# Tuning a nanobody against an XRE family transcriptional regulator

The target is an XRE family transcriptional regulator, or possibly one domain of it, and the binder is a nanobody (VHH) of 124 residues.

Target sequence: MQKLTKKQKLRKQELKPKTKLRKERKKHELTTVFMADLIGLKDRRQYEQKESGKAPFHDYEISIISNYFHKTESELFF

Starting nanobody: QVQLVESGGGLVQAGGSLRLSCAASRRTSRIVNMAWFRQAPGKEREFVAKINFALVTTTYGDSVKGRFTISRDKGKNTVYLQMDSLKPEDTAVYYCAASESMLAGEREEDYDYWGQGTQVTVSS

This is the structural model for those sequences.
């Protein structure tokens, strides 16, 4: 088994499922296909990985989503 | 299906102000752009203003820049058109339109959903 890099260790520790975002998305009855399109992703699976904490959101993706829901980064991502 | 309902139209003296509202059905959640268009008697329908909910950008037709302001009700699929310094040539039926596309611009064809319209009449 390969040892985790410093980056991989930090991501494992800090990159968490975005449960507040998921709750807000479901409250508005939005699909992950819609969310992917909203932030310029080609595939809903790319969005699903970010929402589940398996990949990070970029700062501009966070900005777009925060604007759309009119909620702060803290309210949705942290 | 999305349904759009406009309100706030009426009769106003030149130089006055009106605020139009457009609410999308509460169940719609796929709207990204909302816009206002208008049609005066004997003229073609004309783009007035639009707002992109995700990018928080607004666009205005040349004839209304500086006098009209489009805004979104805090996180909702509701928009307002604040119309200041109204002129007789602003007299028209004002239509709300909505699009699920990030790419919707100033063309009627860019919009998927339309309201029934509200009359604005500006007397001299």
């Amino acid at each position: 088994m390969q040892k985790l890099t410093k980056k991989q260790k930090l991501r494992k520790q800090e990159l968490k499922p975005k449960t507040k975002l998921r709750k807000e998305r479901k409250k508005h009855e939005l699909t992950t296909v819609f969310m992917a399109d909203l932030i310029g992703l080609k595939d809903r699976r790319q969005y699903e990985q970010k929402e589940s904490g398996k990949a990070p959101f970029h700062d501009y993706e966070i900005s777009i989503i925060s604007n759309y829901f009119h909620k702060t980064e803290s309210e949705l991502f942290f | 299906q999305v349904q759009l309902v406009e309100s706030g139209g009426g009769l106003v003296q030149a130089g006055g102000s009106l605020r139009l509202s457009c609410a999308a059905s509460r169940r719609t959640s796929r709207i990204v752009n909302m816009a206002w268009f208008r049609q005066a008697p004997g003229k073609e329908r004309e783009f007035v203003a639009k707002i992109n909910f995700a990018l928080v950008t607004t666009t205005y037709g040349d004839s209304v820049k500086g006098r009209f302001t489009i805004s979104r009700d805090k996180g909702k699929n509701t928009v307002y058109l604040q119309m200041d310094s109204l002129k007789p040539e602003d007299t028209a039926v004002y239509y709300c339109a909505a699009s699920e596309s990030m790419l919707a611009g100033e063309r009627e064809e860019d919009y998927d959903y339309w309201g029934q319209g509200t009359q604005v009449t500006v007397s001299s």

The site is formed by the target's helical residues H28, F34, D37, L38, I64, N67, Y68 and F69, together with its loop residues E29, L30, T31 and H70. Numbering runs sequentially along each chain and follows no antibody scheme. Every structure and every change in binding described here is computed, not measured.

In the starting design, the nanobody's CDR1 loop lies against the target's H28, F34, L38 and Y68, and CDR2 meets L38, I64, N67 and Y68. From the framework, the binder's R72 hydrogen bonds to the backbone of the target's Y68, and its K74 rests on the target's H70. All replacements are in the binder. Each mutant is built on and compared with the best design so far, called the reference.

1. The S101K variant is predicted to bind the target about as well as the starting design. Position 101 is in CDR3, where neither the serine nor the longer, positively charged lysine holds a lasting contact with the target. With no partner for the new charge, there seems to be little to gain or lose. The starting design remains the reference.

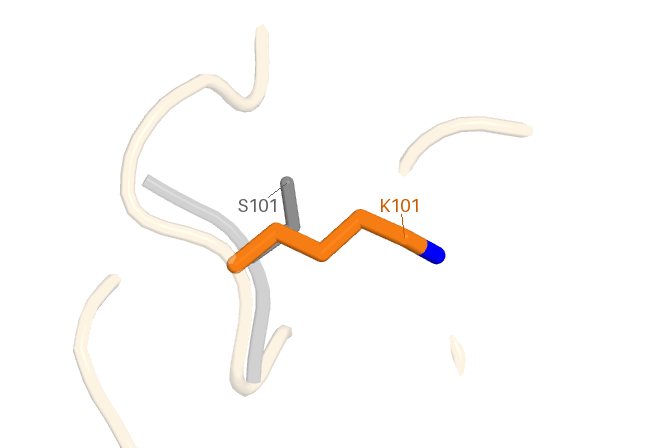
S101K, with no target residue near enough to draw; in all close-ups the old side chain is gray, the new one orange and target residues blue. In every panel, a dashed line is a polar contact in that particular model; the description keeps to bonds found in a majority of the models.

2. The change is V56S, and the computed verdict is destabilizing for binding. V56, in CDR2, leans against the target's N67, whereas the serine mutant cannot be placed on the target with confidence. A polar partner might seem a good match for asparagine, but the result suggests that valine's branched, nonpolar bulk is more useful here than a hydroxyl. V56 stays.

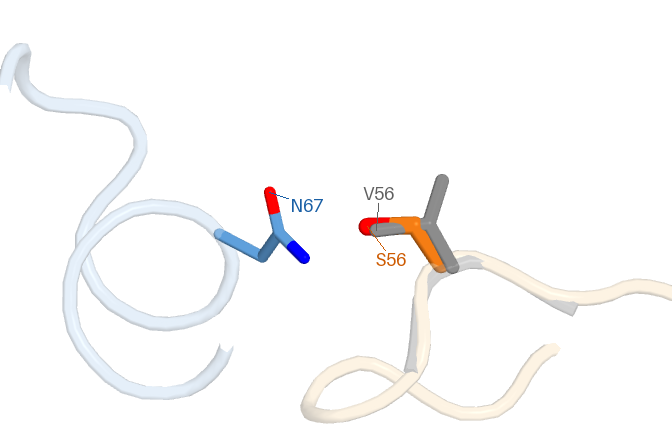
V56S beside the target's N67, with the mutant laid onto the reference's pose.

3. The I31R variant of the binder is predicted to lose a great deal of affinity. I31, in CDR1, makes a hydrogen bond through its backbone to the target's Y68, and with arginine no reliable binding arrangement emerges. Arginine has the same backbone atoms, so that bond alone does not explain the loss. Perhaps the compact, nonpolar isoleucine supports the loop's shape in a way that a long, charged side chain cannot. The mutant is dropped.

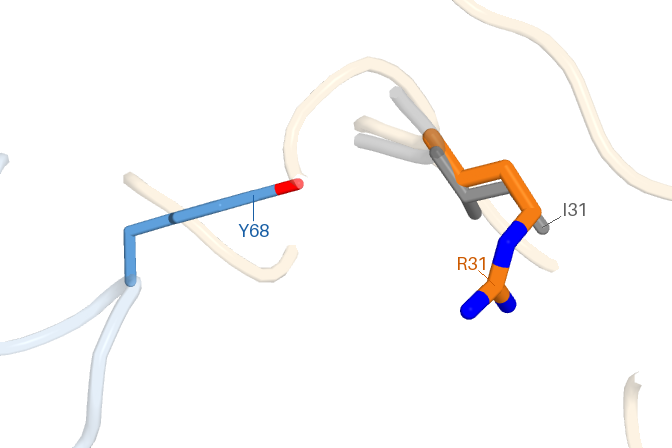
I31R near the target's Y68, with the mutant overlaid on the reference's pose.

4. F53V makes predicted binding much weaker. F53, in CDR2, sits against the target's Y68, pairing one aromatic ring with another. Valine is also hydrophobic but is shorter and has no flat face, and the model is unsure how this mutant would dock. The likely cost is the broad contact that the ring provides, and the reference keeps F53.

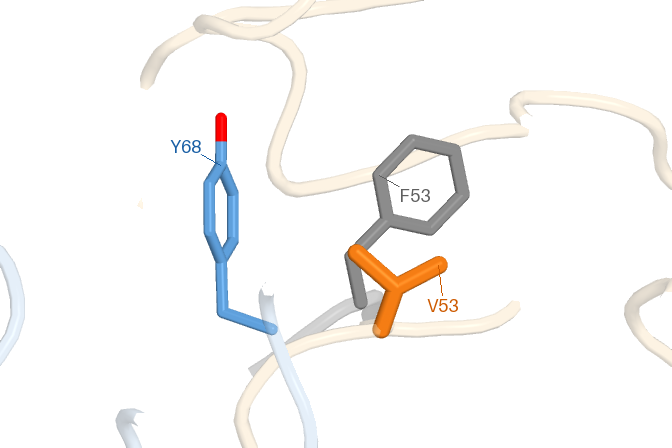
F53V beside the target's Y68.

5. Under V32A+G105S, the interface with the target is expected to become stronger. In CDR1, V32 touches the target's F34 and L38, while the smaller alanine keeps only F34. In CDR3, position 105 has no persistent contact as either glycine or serine. Alanine may let CDR1 settle more comfortably, or serine may restrain a flexible loop, but the two arrive together and neither can be given the credit. Both are carried into the new reference.

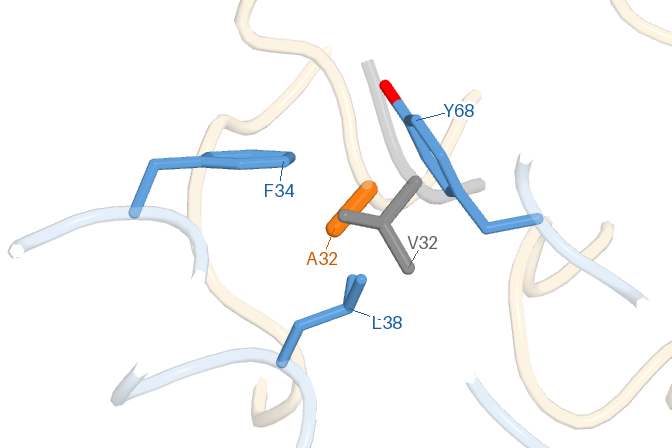
V32A with the target's F34, L38 and Y68.

6. The F53I variant is predicted to bind the target far worse than the reference. The phenylalanine's contact with the target's Y68 gives way to an uncertain placement of the whole binder. Isoleucine is larger than the valine tried earlier, yet it fares similarly, which suggests that a little more aliphatic bulk cannot stand in for a ring. It is not kept.

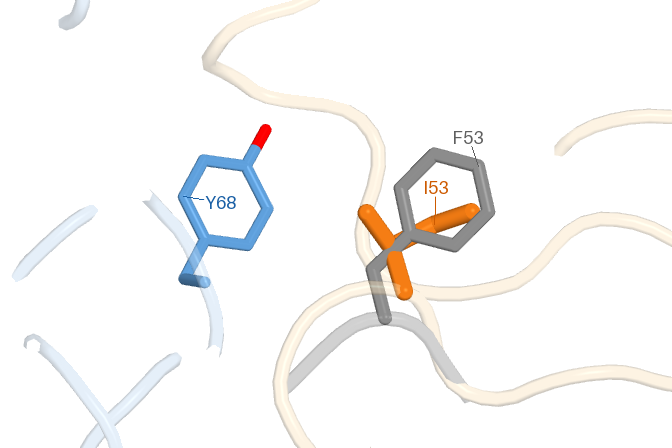
F53I next to the target's Y68, with the mutant superimposed on the reference's pose.

7. For R30M, the computed verdict is stabilizing for binding. The binder's R30, in CDR1, lies against the target's L30 and F34, and methionine keeps those contacts while also reaching the target's T31. Leucine and phenylalanine offer a greasy surface and no counter-charge. Methionine plausibly suits them because it retains much of arginine's reach and flexibility without bringing a charge along. This mutant becomes the reference.

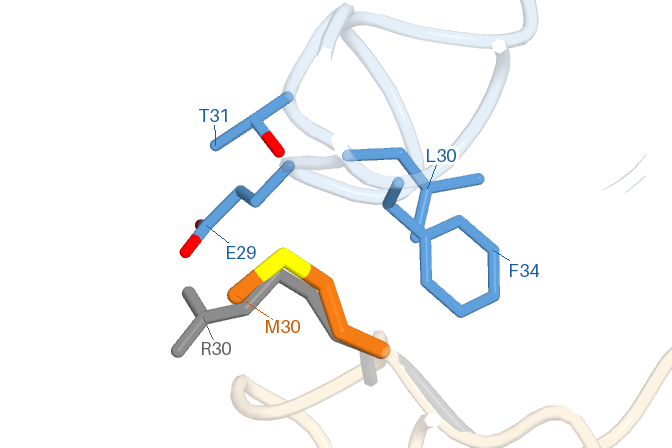
R30M among the target's E29, L30, T31 and F34.

8. The A54W variant of the binder is expected to lose much of its affinity. In the reference, A54 of CDR2 nestles against the target's L38 and Y68, and its backbone hydrogen bonds to the target's N67. Tryptophan leaves the complex without a trustworthy pose. Where the backbone comes this close to the target, there is probably no room for so large a side chain, however hydrophobic. A54 is retained.

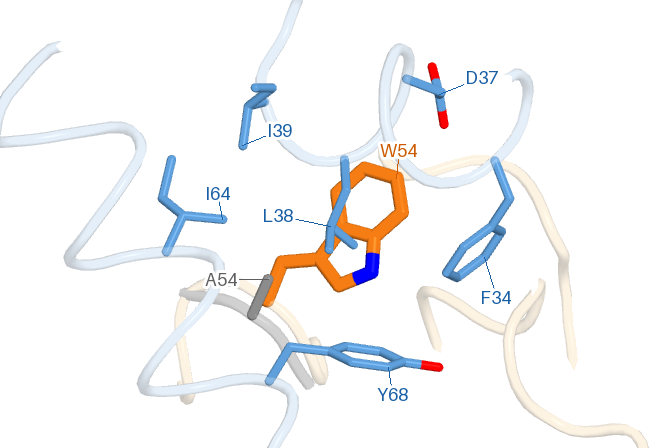
A54W, laid onto the reference's pose, amid the target's F34, D37, L38, I39, I64 and Y68.

9. S101R makes predicted binding stronger. In the current reference, S101 of CDR3 just grazes the target's D37, and arginine does no more than that, so the contacts do not explain the gain. Attraction to the acidic D37 is conceivable, but no salt bridge appears, and lysine here was neutral on an earlier reference. Positive charge alone is therefore not a sufficient explanation. R101 is carried forward.

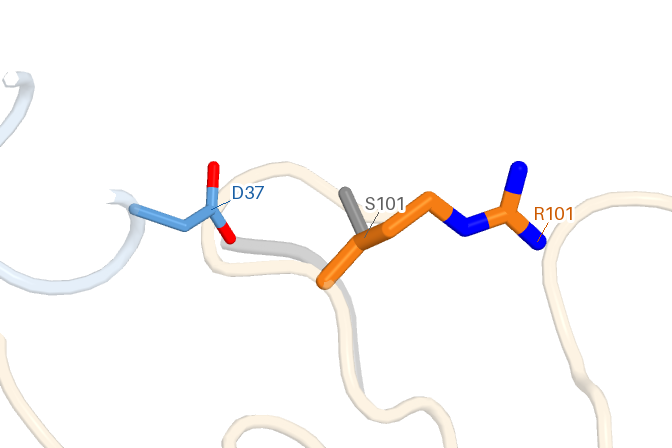
S101R near the target's D37.

10. With S29T, the modelled interface becomes stronger. By this stage the binder's S29, in CDR1, only brushes the target's L30 and Y68. Threonine instead hydrogen bonds to the backbone of the target's E29 and also rests against that residue. It keeps serine's hydroxyl and adds a methyl group, which may both supply contact surface and steady the side chain for bonding. The reference now includes T29.

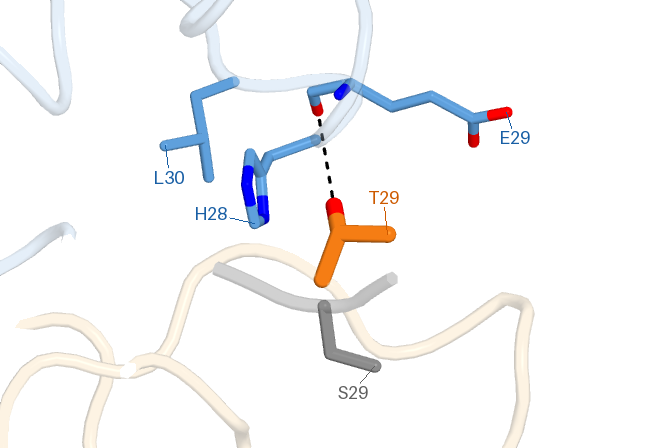
S29T with the target's H28, E29 and L30.

11. The D112L variant is predicted to bind about as well as the reference. Position 112 is in CDR3, and neither aspartate nor leucine engages the target in a sustained way. Trading a negative charge for a hydrophobic group is a big chemical step, but it apparently matters little away from the interface. The reference is unchanged.

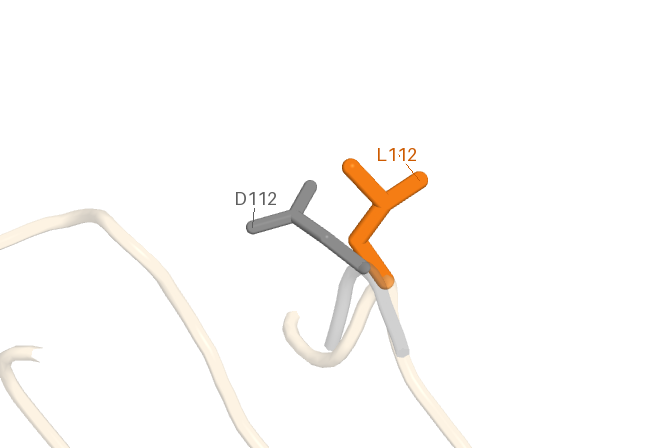
D112L, with no target residue close enough to be drawn.

12. The paired change T28V+D112L is computed to be neutral for binding. The binder's T28 is in CDR1, next to residues that meet the target, but makes no stable contact itself, and valine makes none either. L112 again finds no partner. The added nonpolar surface seems to go unused, and neither replacement is adopted.

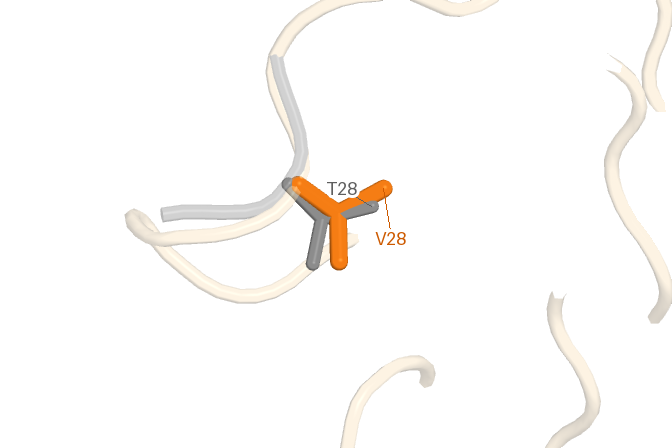
T28V, with no target residue within drawing distance.

13. The A32F variant of the binder is predicted to suffer a large loss of affinity. A32 in CDR1 fits against the target's F34, and with phenylalanine in its place the model finds no convincing way to seat the binder. Pairing two rings sounds attractive, but a spot that accommodates alanine or valine is probably too tight for one. The reference keeps A32.

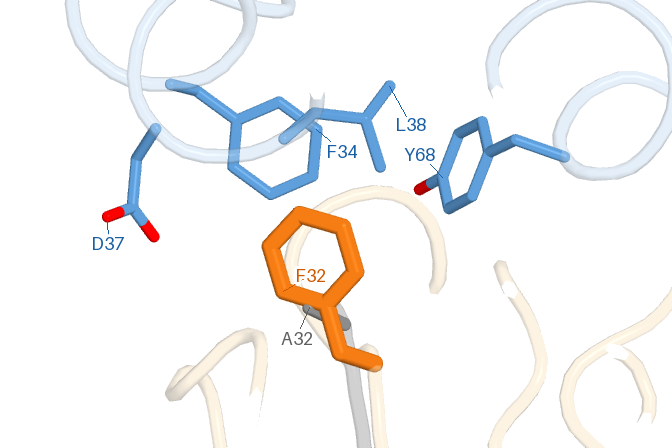
A32F among the target's F34, D37, L38 and Y68.

14. T28V alone makes no appreciable difference to predicted binding. As before, neither side chain at this CDR1 position stays in touch with the target. The two have nearly the same shape, so the threonine hydroxyl appears dispensable. Together with the D112L result, this also argues against a gain and a loss having cancelled in the double mutant. T28 stays.

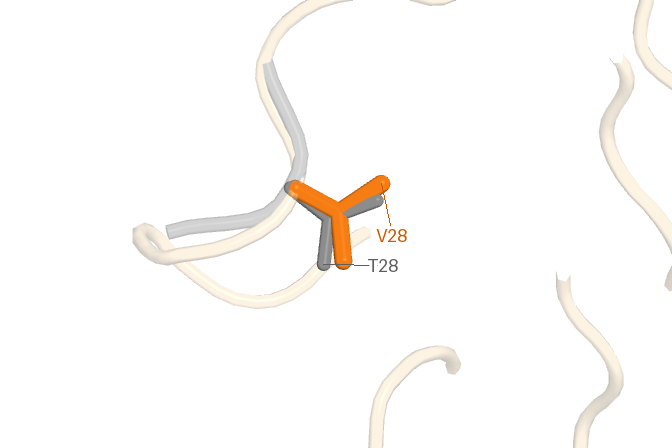
T28V, with no target residue nearby to show.

15. Under F53A, the interface is expected to become much weaker. Alanine removes the whole ring that CDR2 sets against the target's Y68, and the binder's position becomes uncertain. If valine and isoleucine had merely been awkward fits because of their branching, a small side chain might have escaped the penalty. That it does not points to the missing ring, and F53 is kept.

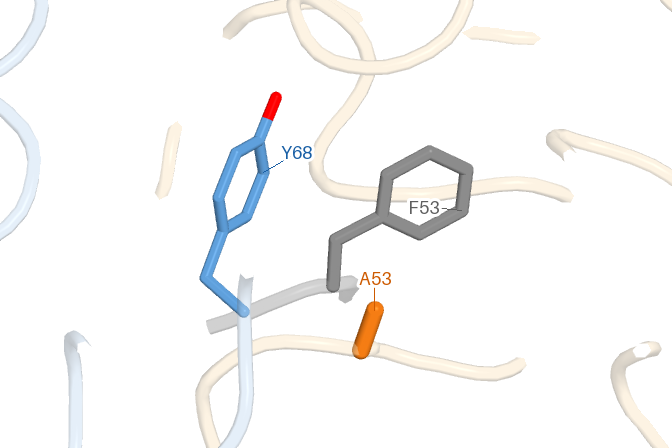
F53A facing the target's Y68.

16. The F53I+E100T variant is predicted to bind far worse. In the reference, F53 contacts the target's Y68, while E100 in CDR3 only skims the target's F34 and D37. The mutant yields no dependable pose. Removing a negative charge near D37 could help in principle, but it does not rescue this design. F53I already brought a large predicted loss alone, so the effect of E100T remains unknown. Neither is kept.

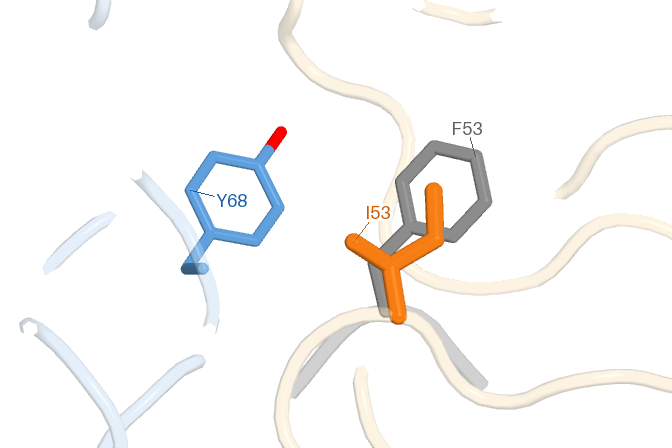
F53I alongside the target's Y68.

17. For F53M+R101D, the computed verdict is strongly destabilizing. The reference has F53 on the target's Y68 and R101 at the fringe of the target's D37, while the mutant's docking is unresolved. Methionine lacks the ring, and aspartate puts a negative charge near another one. Either could hurt, and this pair cannot apportion the blame, although the result agrees with the other replacements of F53. The reference stands.

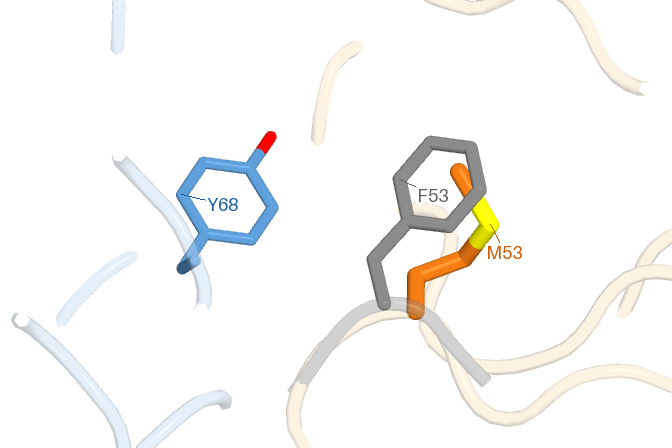
F53M close to the target's Y68.

18. The I31T variant of the binder is predicted to lose affinity by a wide margin. The new threonine in CDR1 preserves the backbone hydrogen bond to the target's Y68, but contacts shift elsewhere. The binder's T29 loses both its hydrogen bond and its packing with the target's E29, and the binder's R26 forms a salt bridge with E29 instead, evidently without making up the difference. Taken with I31R, this suggests that the nonpolar isoleucine helps to position its neighbors in the loop. I31 is retained.

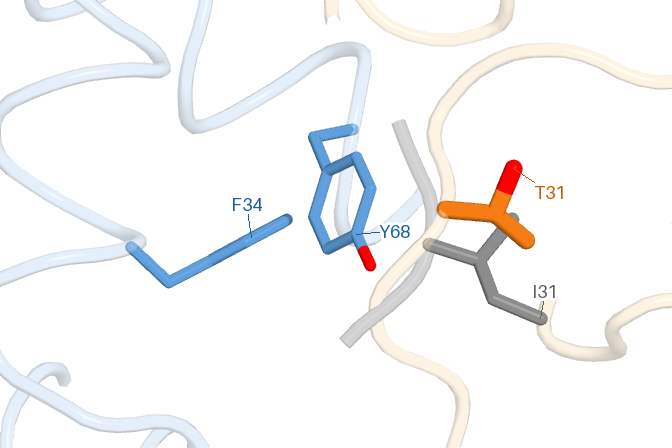
The binder's I31T with the target's F34 and Y68.

19. A32S makes predicted binding far weaker. Alanine's contact with the target's F34 is replaced by a complex that cannot be modelled with any assurance. Serine is only slightly larger, so polarity is the likelier problem: its hydroxyl would lie against a nonpolar surface, probably without a bonding partner. With valine tolerated and phenylalanine strongly disfavored, this CDR1 position seems to need a side chain that is both small and nonpolar. A32 stays.

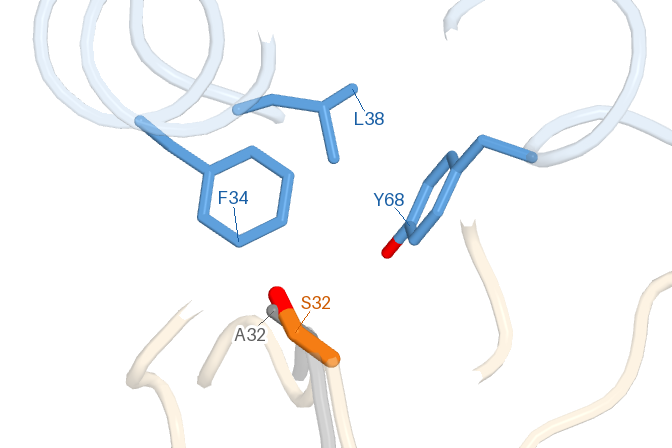
A32S with the target's F34, L38 and Y68.

The best design overall is the reference established by mutant 10, which carries S29T+R30M+V32A+S101R+G105S. It is predicted to bind far better than the starting nanobody, and its interface is modelled with confidence.

Final nanobody: QVQLVESGGGLVQAGGSLRLSCAASRRTTMIANMAWFRQAPGKEREFVAKINFALVTTTYGDSVKGRFTISRDKGKNTVYLQMDSLKPEDTAVYYCAASERMLASEREEDYDYWGQGTQVTVSS

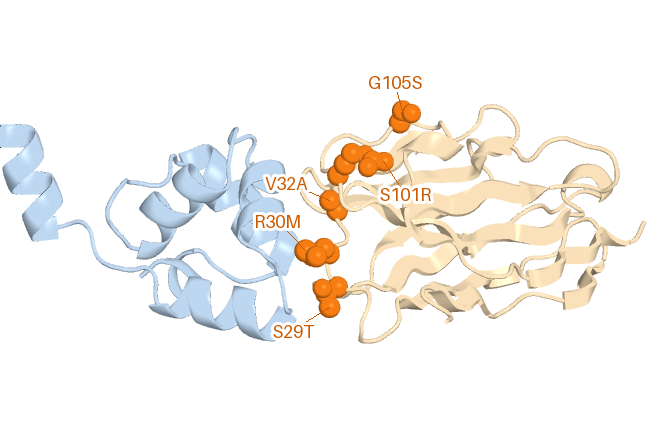
The whole final complex, with the target in pale blue, the binder in pale orange and the side chains that differ from the start as orange spheres.

For this target, the predictions favor a binder that fits closely around the target's F34, L38 and Y68. In CDR1, they favor threonine at 29 to bond with the backbone of the target's E29, and flexible, uncharged methionine at 30 to cover the target's L30, T31 and F34. Position 31 does best as isoleucine, with its backbone bonded to the target's Y68, and position 32 as a small nonpolar residue against the target's F34. In CDR2, they favor the aromatic F53 on the target's Y68, the small A54 on its L38 and the nonpolar V56 on its N67.

The final model also relies on positions that were never varied. The binder's R72 bonds to the backbone of the target's Y68, and its K74 rests on the target's H70. In CDR3, M102 lies against the target's D37 and L38 and bonds to D37 through its backbone. Arginine is favored at 101 for reasons that remain unclear, while S105 was never assessed on its own.

The predictions argue against removing the ring at binder position 53, crowding 32 or 54 with a large aromatic, and putting polar side chains at 31, 32 or 56. Adding hydrophobic surface at 28 or 112, where there is no steady target partner, brings no predicted benefit.